The binder covers a broad surface of a nucleotidyltransferase family protein from Halobacillus, running from a helix rich in charged side chains, across the face of several strands, to helices and loops that mix aromatic residues with lysines. It is a 63-residue minibinder with three helices. The first two meet the charged helix, while a loop and the short third helix reach over the rest of the site.

Target sequence: MTNLENELIEIIQAHPYIQQLFDATDHYIDDYYTGAGVITQTVWNKLYDFDFTYGINDAGIIYFNSLEQPSRELERIKETKIRKALPHFPFEIDLTNEALVHHWYEQKFNKKIAAYRSAEEAIETWPTTASAIGVKRVDGEYKIYAPFGLQDLFKGIVRPNKALVPEHVYKSKAVKWKTRWPGLTVLEWSV

Starting binder sequence: GYEEMTLNELYDALFDTLEEAEANGSATPEQAATIAALRAAIAVKSEEVGDGDDRYAKSFYEN

Folding the sequences together gives this model.
Amino acid sequence: MTNLENELIEIIQAHPYIQQLFDATDHYIDDYYTGAGVITQTVWNKLYDFDFTYGINDAGIIYFNSLEQPSRELERIKETKIRKALPHFPFEIDLTNEALVHHWYEQKFNKKIAAYRSAEEAIETWPTTASAIGVKRVDGEYKIYAPFGLQDLFKGIVRPNKALVPEHVYKSKAVKWKTRWPGLTVLEWSV
Amino acid sequence: GYEEMTLNELYDALFDTLEEAEANGSATPEQAATIAALRAAIAVKSEEVGDGDDRYAKSFYEN
């Protein structure tokens, strides 16, 4: 395990709301990541000396079950169970079955995509290299999936991942993040 | 009415009604009507916020 992986795990272990999220979610889903914004923004709060909840609106949970019917109701009912178990949780909770994203992606983003083959494949398509991170907890041990590494995250570099999302999605996100965390270095789409 | 409720509030109500019906072994006619009305309202609300799952966009693309 690398130095940056150890540093990320220490930050996560010290975050009471991320721990609560793992504890609640474990009752309902056997194999999942929490990831993206809640993870990256927690790291930036530590790097830039903000309160550990500053600027965080939601916590994403993803799993992969190709045997579920293409029904948003199932995802929402599981999400509701988790949310009801956490009555004072300060973030919105967003639960997504990555095996089903291709059923609705085109209507939202005007691009047809193939079904993902795994949760990891979905993480590889997330908008920035710093946010393309999933974290698992298995038997008290943390596993990190970071297909682009953790250096951009810990250096405060916002770099586009062009695997799936269009330029305007990246730009909108980068502007919002730079406003909340002025210490970030936002790279141009073309670099 | 349901029109004023958020998507989360609609799913909260749906979950509560489904749990009550399960506890009874089956839905009463009143519970079945409530479930149908909530599912219809969810469909309308989901169309108003977009055809895709807006929470995915918020968690991974917007926030």
């Amino acid at each position: 395990m690398t130095n940056l992986e150890n540093e990320l795990i220490e930050i996560i272990q010290a975050h009471p709301y991320i721990q609560q999220l793992f504890d609640a979610t474990d009752h309902y889903i056997d194999d999942y990541y929490t990831g993206a914004g809640v993870i990256t923004q927690t790291v930036w709060n530590k790097l830039y000396d903000f309160d550990f909840t500053y600027g965080i609106n939601d916590a994403g949970i993803i799993y992969f079950n190709s045997l579920e019917q293409p029904s948003r109701e199932l995802e929402r009912i599981k999400e509701t169970k988790i949310r009801k178990a956490l009555p004072h949780f300060p973030f919105e909770i967003d639960l997504t079955n990555e095996a089903l994203v291709h059923h609705w992606y085109e209507q939202k983003f005007n691009k047809k995509i193939a079904a993902y083959r795994s949760a990891e494949e979905a993480i590889e398509t997330w908008p920035t290299t710093a946010s393309a991170i999933g974290v698992k907890r298995v038997d008290g041990e943390y596993k990190i999936y970071a297909p682009f590494g953790l250096q951009d995250l810990f250096k405060g570099i916002v770099r586009p991942n062009k695997a799936l999302v269009p330029e305007h999605v990246y730009k909108s996100k980068a502007v919002k993040w730079k406003t909340r965390w002025p210490g970030l270095t936002v790279l141009e789409w073309s670099v | 009415g349901y029109e004023e409720m958020t998507l989360n509030e609609l799913y909260d109500a749906l979950f509560d009604t489904l749990e009550e019906a399960e506890a009874n072994g089956s839905a009463t006619p009143e519970q079945a009507a409530t479930i149908a009305a909530l599912r219809a309202a969810i469909a309308v609300k989901s169309e108003e916020v977009g055809d895709g799952d807006d929470r995915y966009a918020k968690s991974f693309y917007e926030n």

All structures and outcomes here are computed predictions, and none comes from an experiment. Each round edits the parent, meaning the best design so far, and is judged against it.

Round 1 changes Arg55 to Glu and Tyr56 to Val in the binder's loop, and the variant is dropped, with worse predicted binding. In the parent, Arg55 forms a salt bridge with target Glu79 while lying against the like-charged Arg76, and Tyr56 rests on target Thr96 and Trp104. The variant has no reliable placement. Charge reversal near Glu79 and loss of the aromatic ring are both plausible causes.

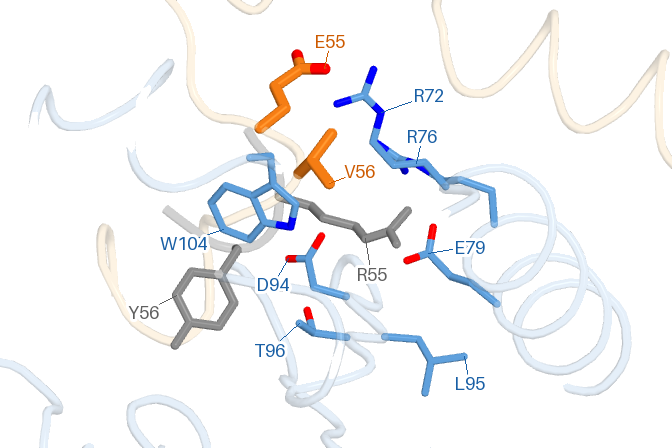
Arg55 to Glu and Tyr56 to Val, overlaid on the parent's pose, with old side chains gray, new ones orange and target residues, including Arg76, Glu79 and Trp104, blue. Each close-up shows one of several predicted models, with close polar atoms joined by dashes; some don't hold up in repeat predictions, and the text doesn't count them.

In round 2, according to the prediction, Asp54 to Asn makes the binder far worse at holding the target. This loop aspartate pairs with target Lys108. Asparagine has a similar shape but no charge, and the complex becomes uncertain, suggesting that this version of the loop depends on the salt bridge.

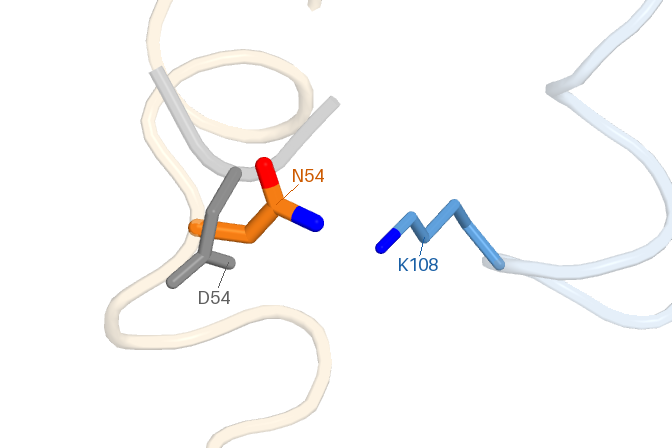
Binder Asp54 to Asn, with target Lys108.

The edit in round 3, Asp16 to Gln, is expected to make the binder bind worse. Asp16, in the first helix, forms a salt bridge with target Lys84. A neutral amide would give up that attraction, although the variant is not placed well enough to show its contacts.

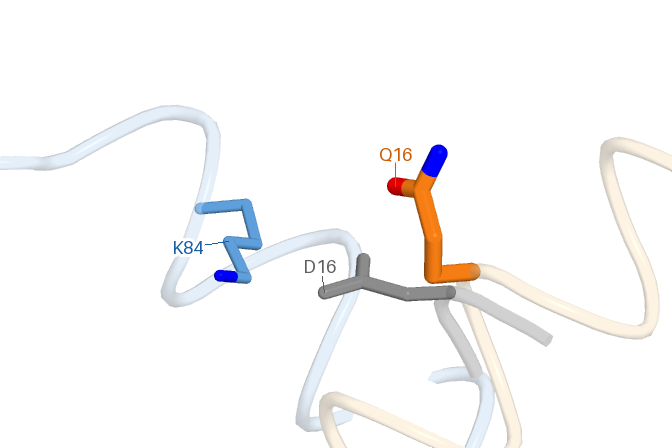
Binder Asp16 to Gln, with target Lys84.

The Leu18 to Lys variant of round 4 brings no predicted gain or loss. Leu18, also in the first helix, only grazes target Ile77, whereas the lysine reaches target Glu73 to form a salt bridge. The cost of ordering and desolvating a flexible lysine may cancel the benefit. The parent keeps Leu18.

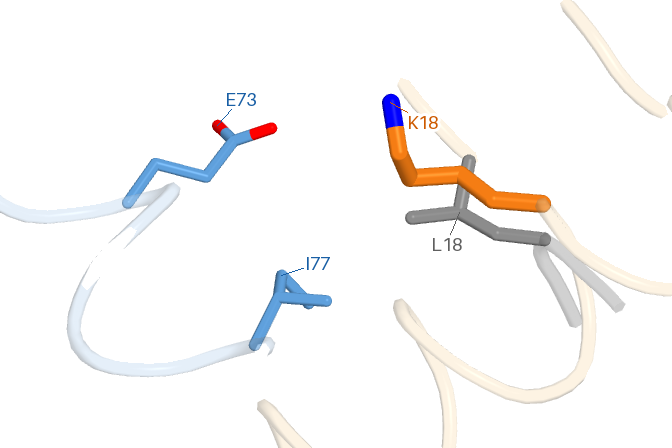
Binder Leu18 to Lys, with target Glu73 and Ile77.

Round 5 combines Tyr11 to Pro with Phe60 to Leu, and the prediction is a far weaker hold on the target. In the parent, Tyr11 lies along target Arg76, and Phe60, in the third helix, nestles among target Ala36, Gly60, Ile62 and Trp126. No dependable pose emerges for the variant. Proline probably disturbs the first helix and leucine may fill the Phe60 site poorly, but their effects cannot be separated.

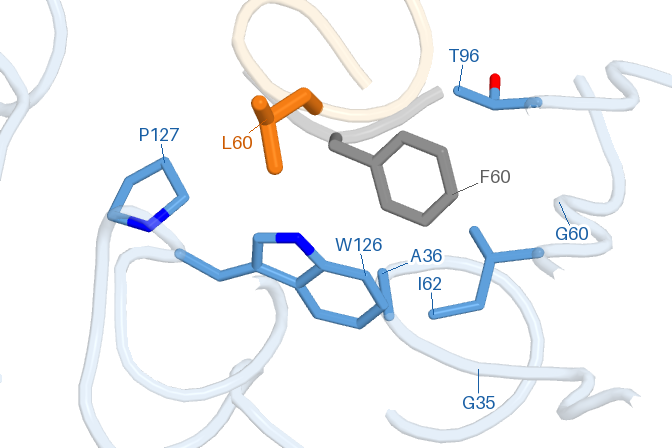
Binder Phe60 to Leu, with target residues including Ala36, Gly60, Ile62 and Trp126.

For round 6, Arg39 to Trp and Arg55 to Tyr together make the modelled binding far worse. Arg39, in the second helix, pairs with target Glu73, as Arg55 does with target Glu79. Bulky neutral rings cannot replace those salt bridges, which may be why the variant finds no convincing position.

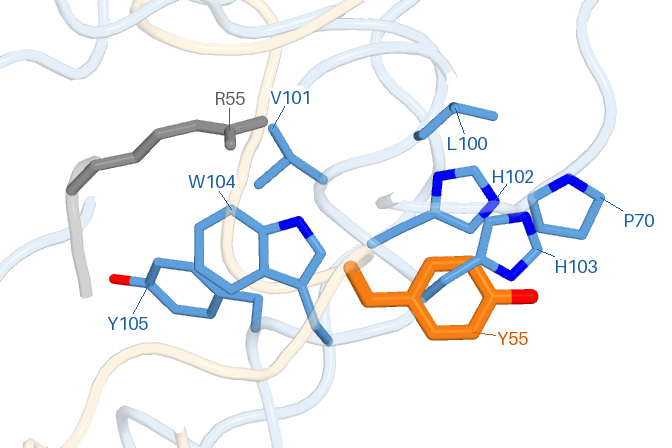
Binder Arg55 to Tyr, overlaid on the parent's pose, with target residues including Pro70, His103 and Trp104.

The round 7 variant, Arg55 to Gly with Phe60 to Glu, is discarded because it is predicted to bind worse. Its pose is unresolved, but glycine would lose the pairing with target Glu79 and loosen the loop, while glutamate would put a negative charge in a partly nonpolar site near target Glu98. Either could be responsible. The starting design remains the parent.

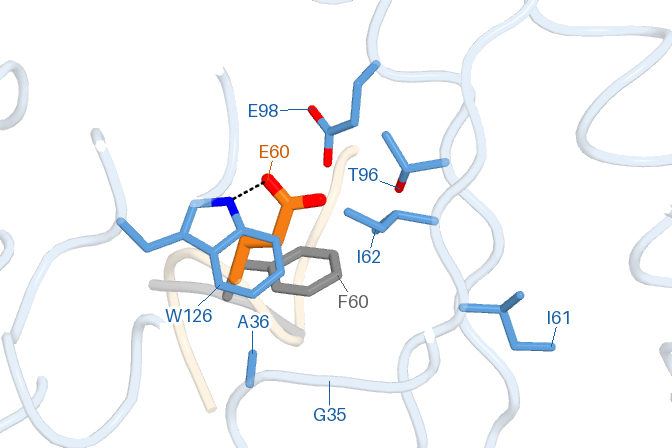
Binder Phe60 to Glu, with target residues including Ile62, Glu98 and Trp126.

Round 8 makes two loop edits, Asp53 to Val and Asp54 to Asn, and by prediction the binder holds the target better. Asp53 only brushes target Arg72 and Trp104, whereas valine settles against Trp104, Gln107 and Lys108. Asn54 trades the salt bridge to target Lys108 for a backbone hydrogen bond. Elsewhere, binder Asp51 gains a salt bridge to target Arg76, and binder Tyr56 and Lys58 gain backbone hydrogen bonds to target Lys108 and Asp94, respectively, while the first helix loses some contact with target Thr80 and Arg83.

Because Asp54 to Asn alone is far worse in round 2, the valine accounts for the turnaround. Its nonpolar packing may seat the loop so that the charge at position 54 is no longer needed. Both edits are carried forward.

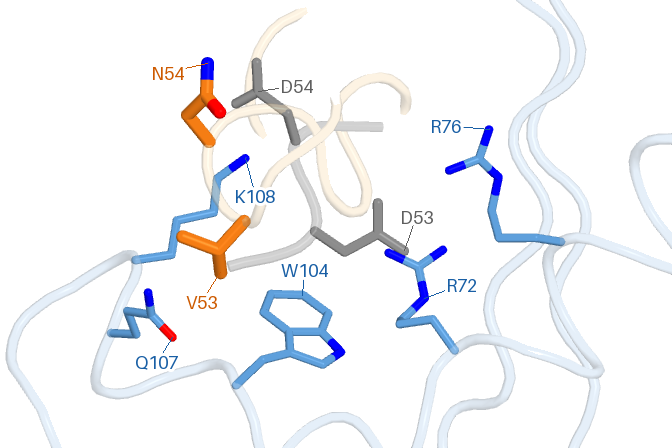
Binder Asp53 to Val and Asp54 to Asn, with target Arg72, Arg76, Trp104, Gln107 and Lys108.

In round 9, Asn8 to Tyr and Phe60 to Arg jointly improve the computed binding. In the first helix, Asn8 scarcely reaches target Thr80 and Arg83; tyrosine lies against both and hydrogen bonds to Arg83. Arg60 gives up the phenylalanine's packing with target Ala36, Gly60 and Ile62 but stays against Trp126, adding a salt bridge to Glu98, a hydrogen bond to Thr96 and a backbone hydrogen bond to Lys173. Binder Tyr61 also gains contact with target Trp104 and Lys108. The site around Glu98 appears to suit a long side chain with a positive tip, although neither edit is tested alone. Both enter the parent.

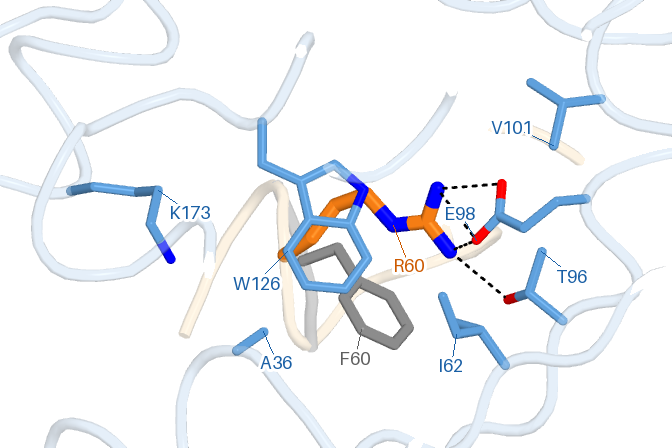
Binder Phe60 to Arg, with target residues including Thr96, Glu98, Trp126 and Lys173.

The round 10 variant, Ala57 to Val with Glu62 to Asp, is dropped, its predicted binding being far worse. In the parent, Ala57 in the loop sits against target Trp104, and Glu62 in the third helix makes a salt bridge to target Lys108 and a backbone hydrogen bond to Lys176. The variant cannot be placed with confidence. Valine may crowd the tryptophan, or the shorter aspartate may fall short of Lys108.

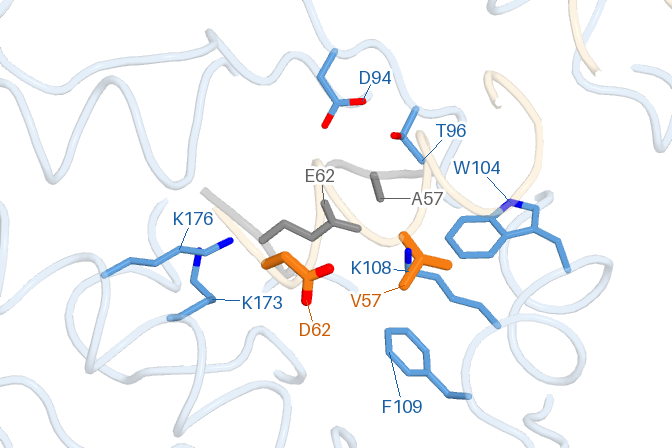
Binder Ala57 to Val and Glu62 to Asp, overlaid on the parent's pose, with target residues including Trp104, Lys108 and Lys176.

Round 11 pairs Ala57 to Glu with Glu62 to Asp, which according to the prediction leaves the binder far worse at holding the target. The same contacts with target Trp104 and Lys108 are at stake, and the pose is again uncertain. The shared aspartate is a natural suspect, but both rounds also enlarge Ala57, so crowding explains them equally well.

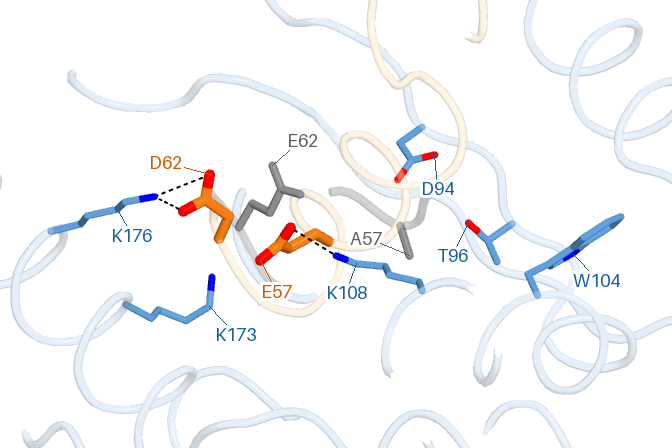
Binder Ala57 to Glu and Glu62 to Asp, with target residues including Asp94, Trp104 and Lys108.

The edit in round 12, Tyr61 to Leu, is predicted to make the binder bind far worse. From the third helix, Tyr61 fills a site lined by target Trp104, Lys108, Phe109, Pro127, Val165 and Val169. Leucine is hydrophobic but smaller and not flat, and it yields no trustworthy pose, suggesting that this site needs the breadth of an aromatic ring.

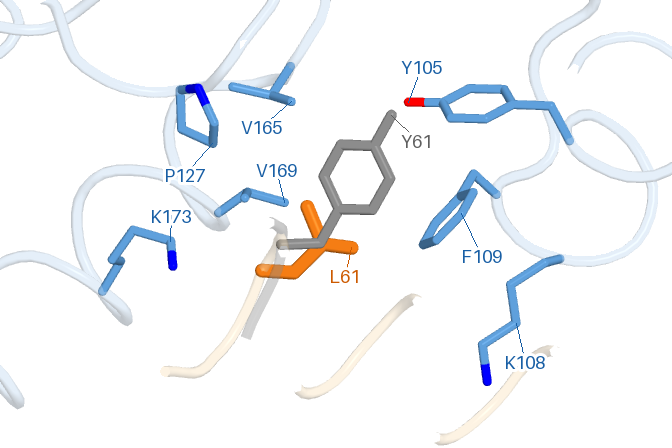
Binder Tyr61 to Leu, with target residues including Phe109, Pro127, Val165 and Val169.

The Tyr56 to Met variant of round 13 is set aside, as it is expected to bind worse. Methionine still lies against target Arg72 and Trp104, but the backbone hydrogen bond to Lys108 is gone. The rigid ring may hold the loop in a bonding position that flexible methionine does not maintain.

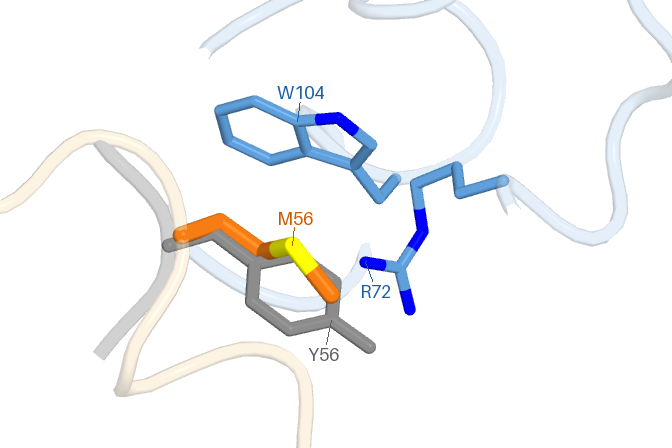
Binder Tyr56 to Met, with target Arg72 and Trp104.

In round 14, the prediction is that Phe15 to Val makes the binder better at holding the target. Phe15, in the first helix, touches target Ile77 and Lys81; the smaller valine keeps these and adds Thr80 and Lys84. Binder Asp12 shifts its salt bridge from target Lys84 to Arg83, binder Asp16 pairs with Lys84 again, and binder Leu18 meets Ile77. Farther away, binder Arg60 and Asn63 lose their packing with target Thr96 and Asn57, respectively. Removing the ring probably lets the two helices fit more closely. Val15 is carried forward.

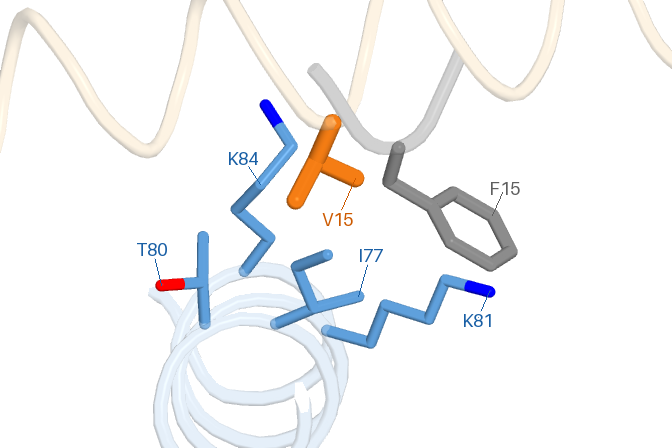
Binder Phe15 to Val, with target Ile77, Thr80, Lys81 and Lys84.

For round 15, Tyr8 to Met leaves the modelled binding about the same. In this parent, Tyr8 simply rests against target Arg83, and methionine does likewise, so the ring and its hydroxyl seem dispensable here. Tyr8 stays.

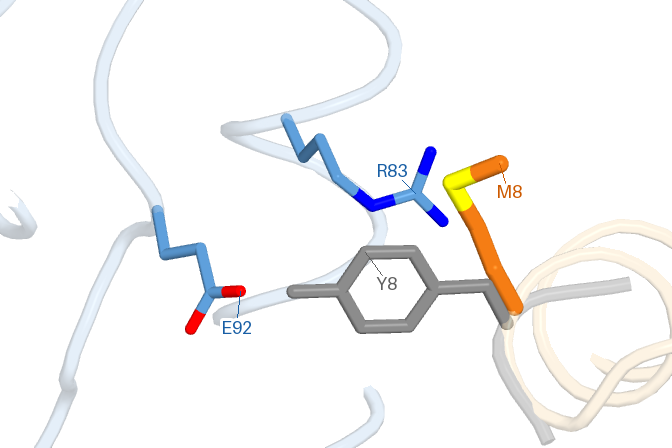
Binder Tyr8 to Met, with target Arg83 and Glu92.

The round 16 variant, Lys58 to Tyr with Asn63 to Gln, is dropped for worse predicted binding. Lys58, in the third helix, makes a backbone hydrogen bond to target Asp94, which tyrosine hardly contacts. At the binder's terminus, glutamine keeps the backbone hydrogen bonds to target Gln41 and Trp177 and spreads over Gln41, Asn57 and Asp58. Elsewhere, binder Asn54 loses its bond to target Lys108, and binder Tyr56 leaves target Arg72. These losses may outweigh the added terminal contacts, but neither edit can be blamed alone.

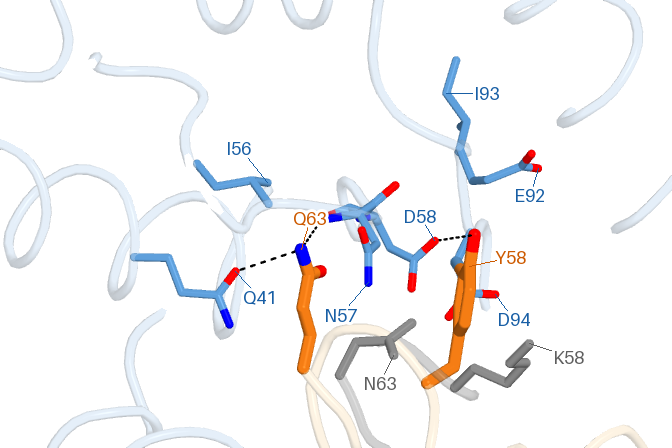
Binder Lys58 to Tyr and Asn63 to Gln, with target residues including Gln41, Asn57, Asp58 and Asp94.

The best design overall is the round 14 variant, which carries Asn8 to Tyr, Phe15 to Val, Asp53 to Val, Asp54 to Asn and Phe60 to Arg. It is predicted to bind far better than the start, with a confidently modelled interface.

Final binder sequence: GYEEMTLYELYDALVDTLEEAEANGSATPEQAATIAALRAAIAVKSEEVGDGVNRYAKSRYEN

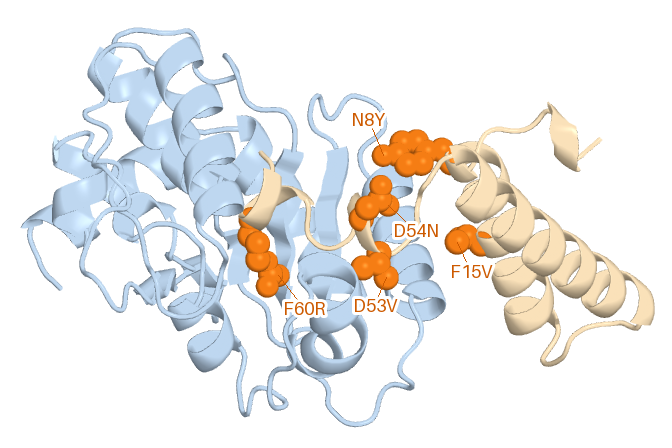
The whole final complex, with the target pale blue, the binder pale orange and side chains that differ from the start as orange spheres.

Along the target's charged helix, the predictions favor a compact nonpolar residue at binder position 15, surrounded by complementary charges: binder Asp12, Asp16, Arg39 and Asp51 face target Arg83, Lys84, Glu73 and Arg76, respectively. Binder positions 8 and 18 tolerate the alternatives tried. Around target Trp104 and Lys108, the predictions favor nonpolar packing from binder Val53 and aromatic rings at positions 56 and, especially, 61. Paired edits give less direct support for binder Arg60 opposite target Glu98, a small residue at 57 and the full reach of glutamate at 62.

The predictions disfavor replacing the binder's Tyr56 or Tyr61 with an aliphatic side chain, neutralizing Asp16, or neutralizing Asp54 without Val53 beside it. Proline in the first helix and replacements of binder Arg39, Arg55, Lys58 or Asn63 also warrant caution, although each appears only alongside another edit.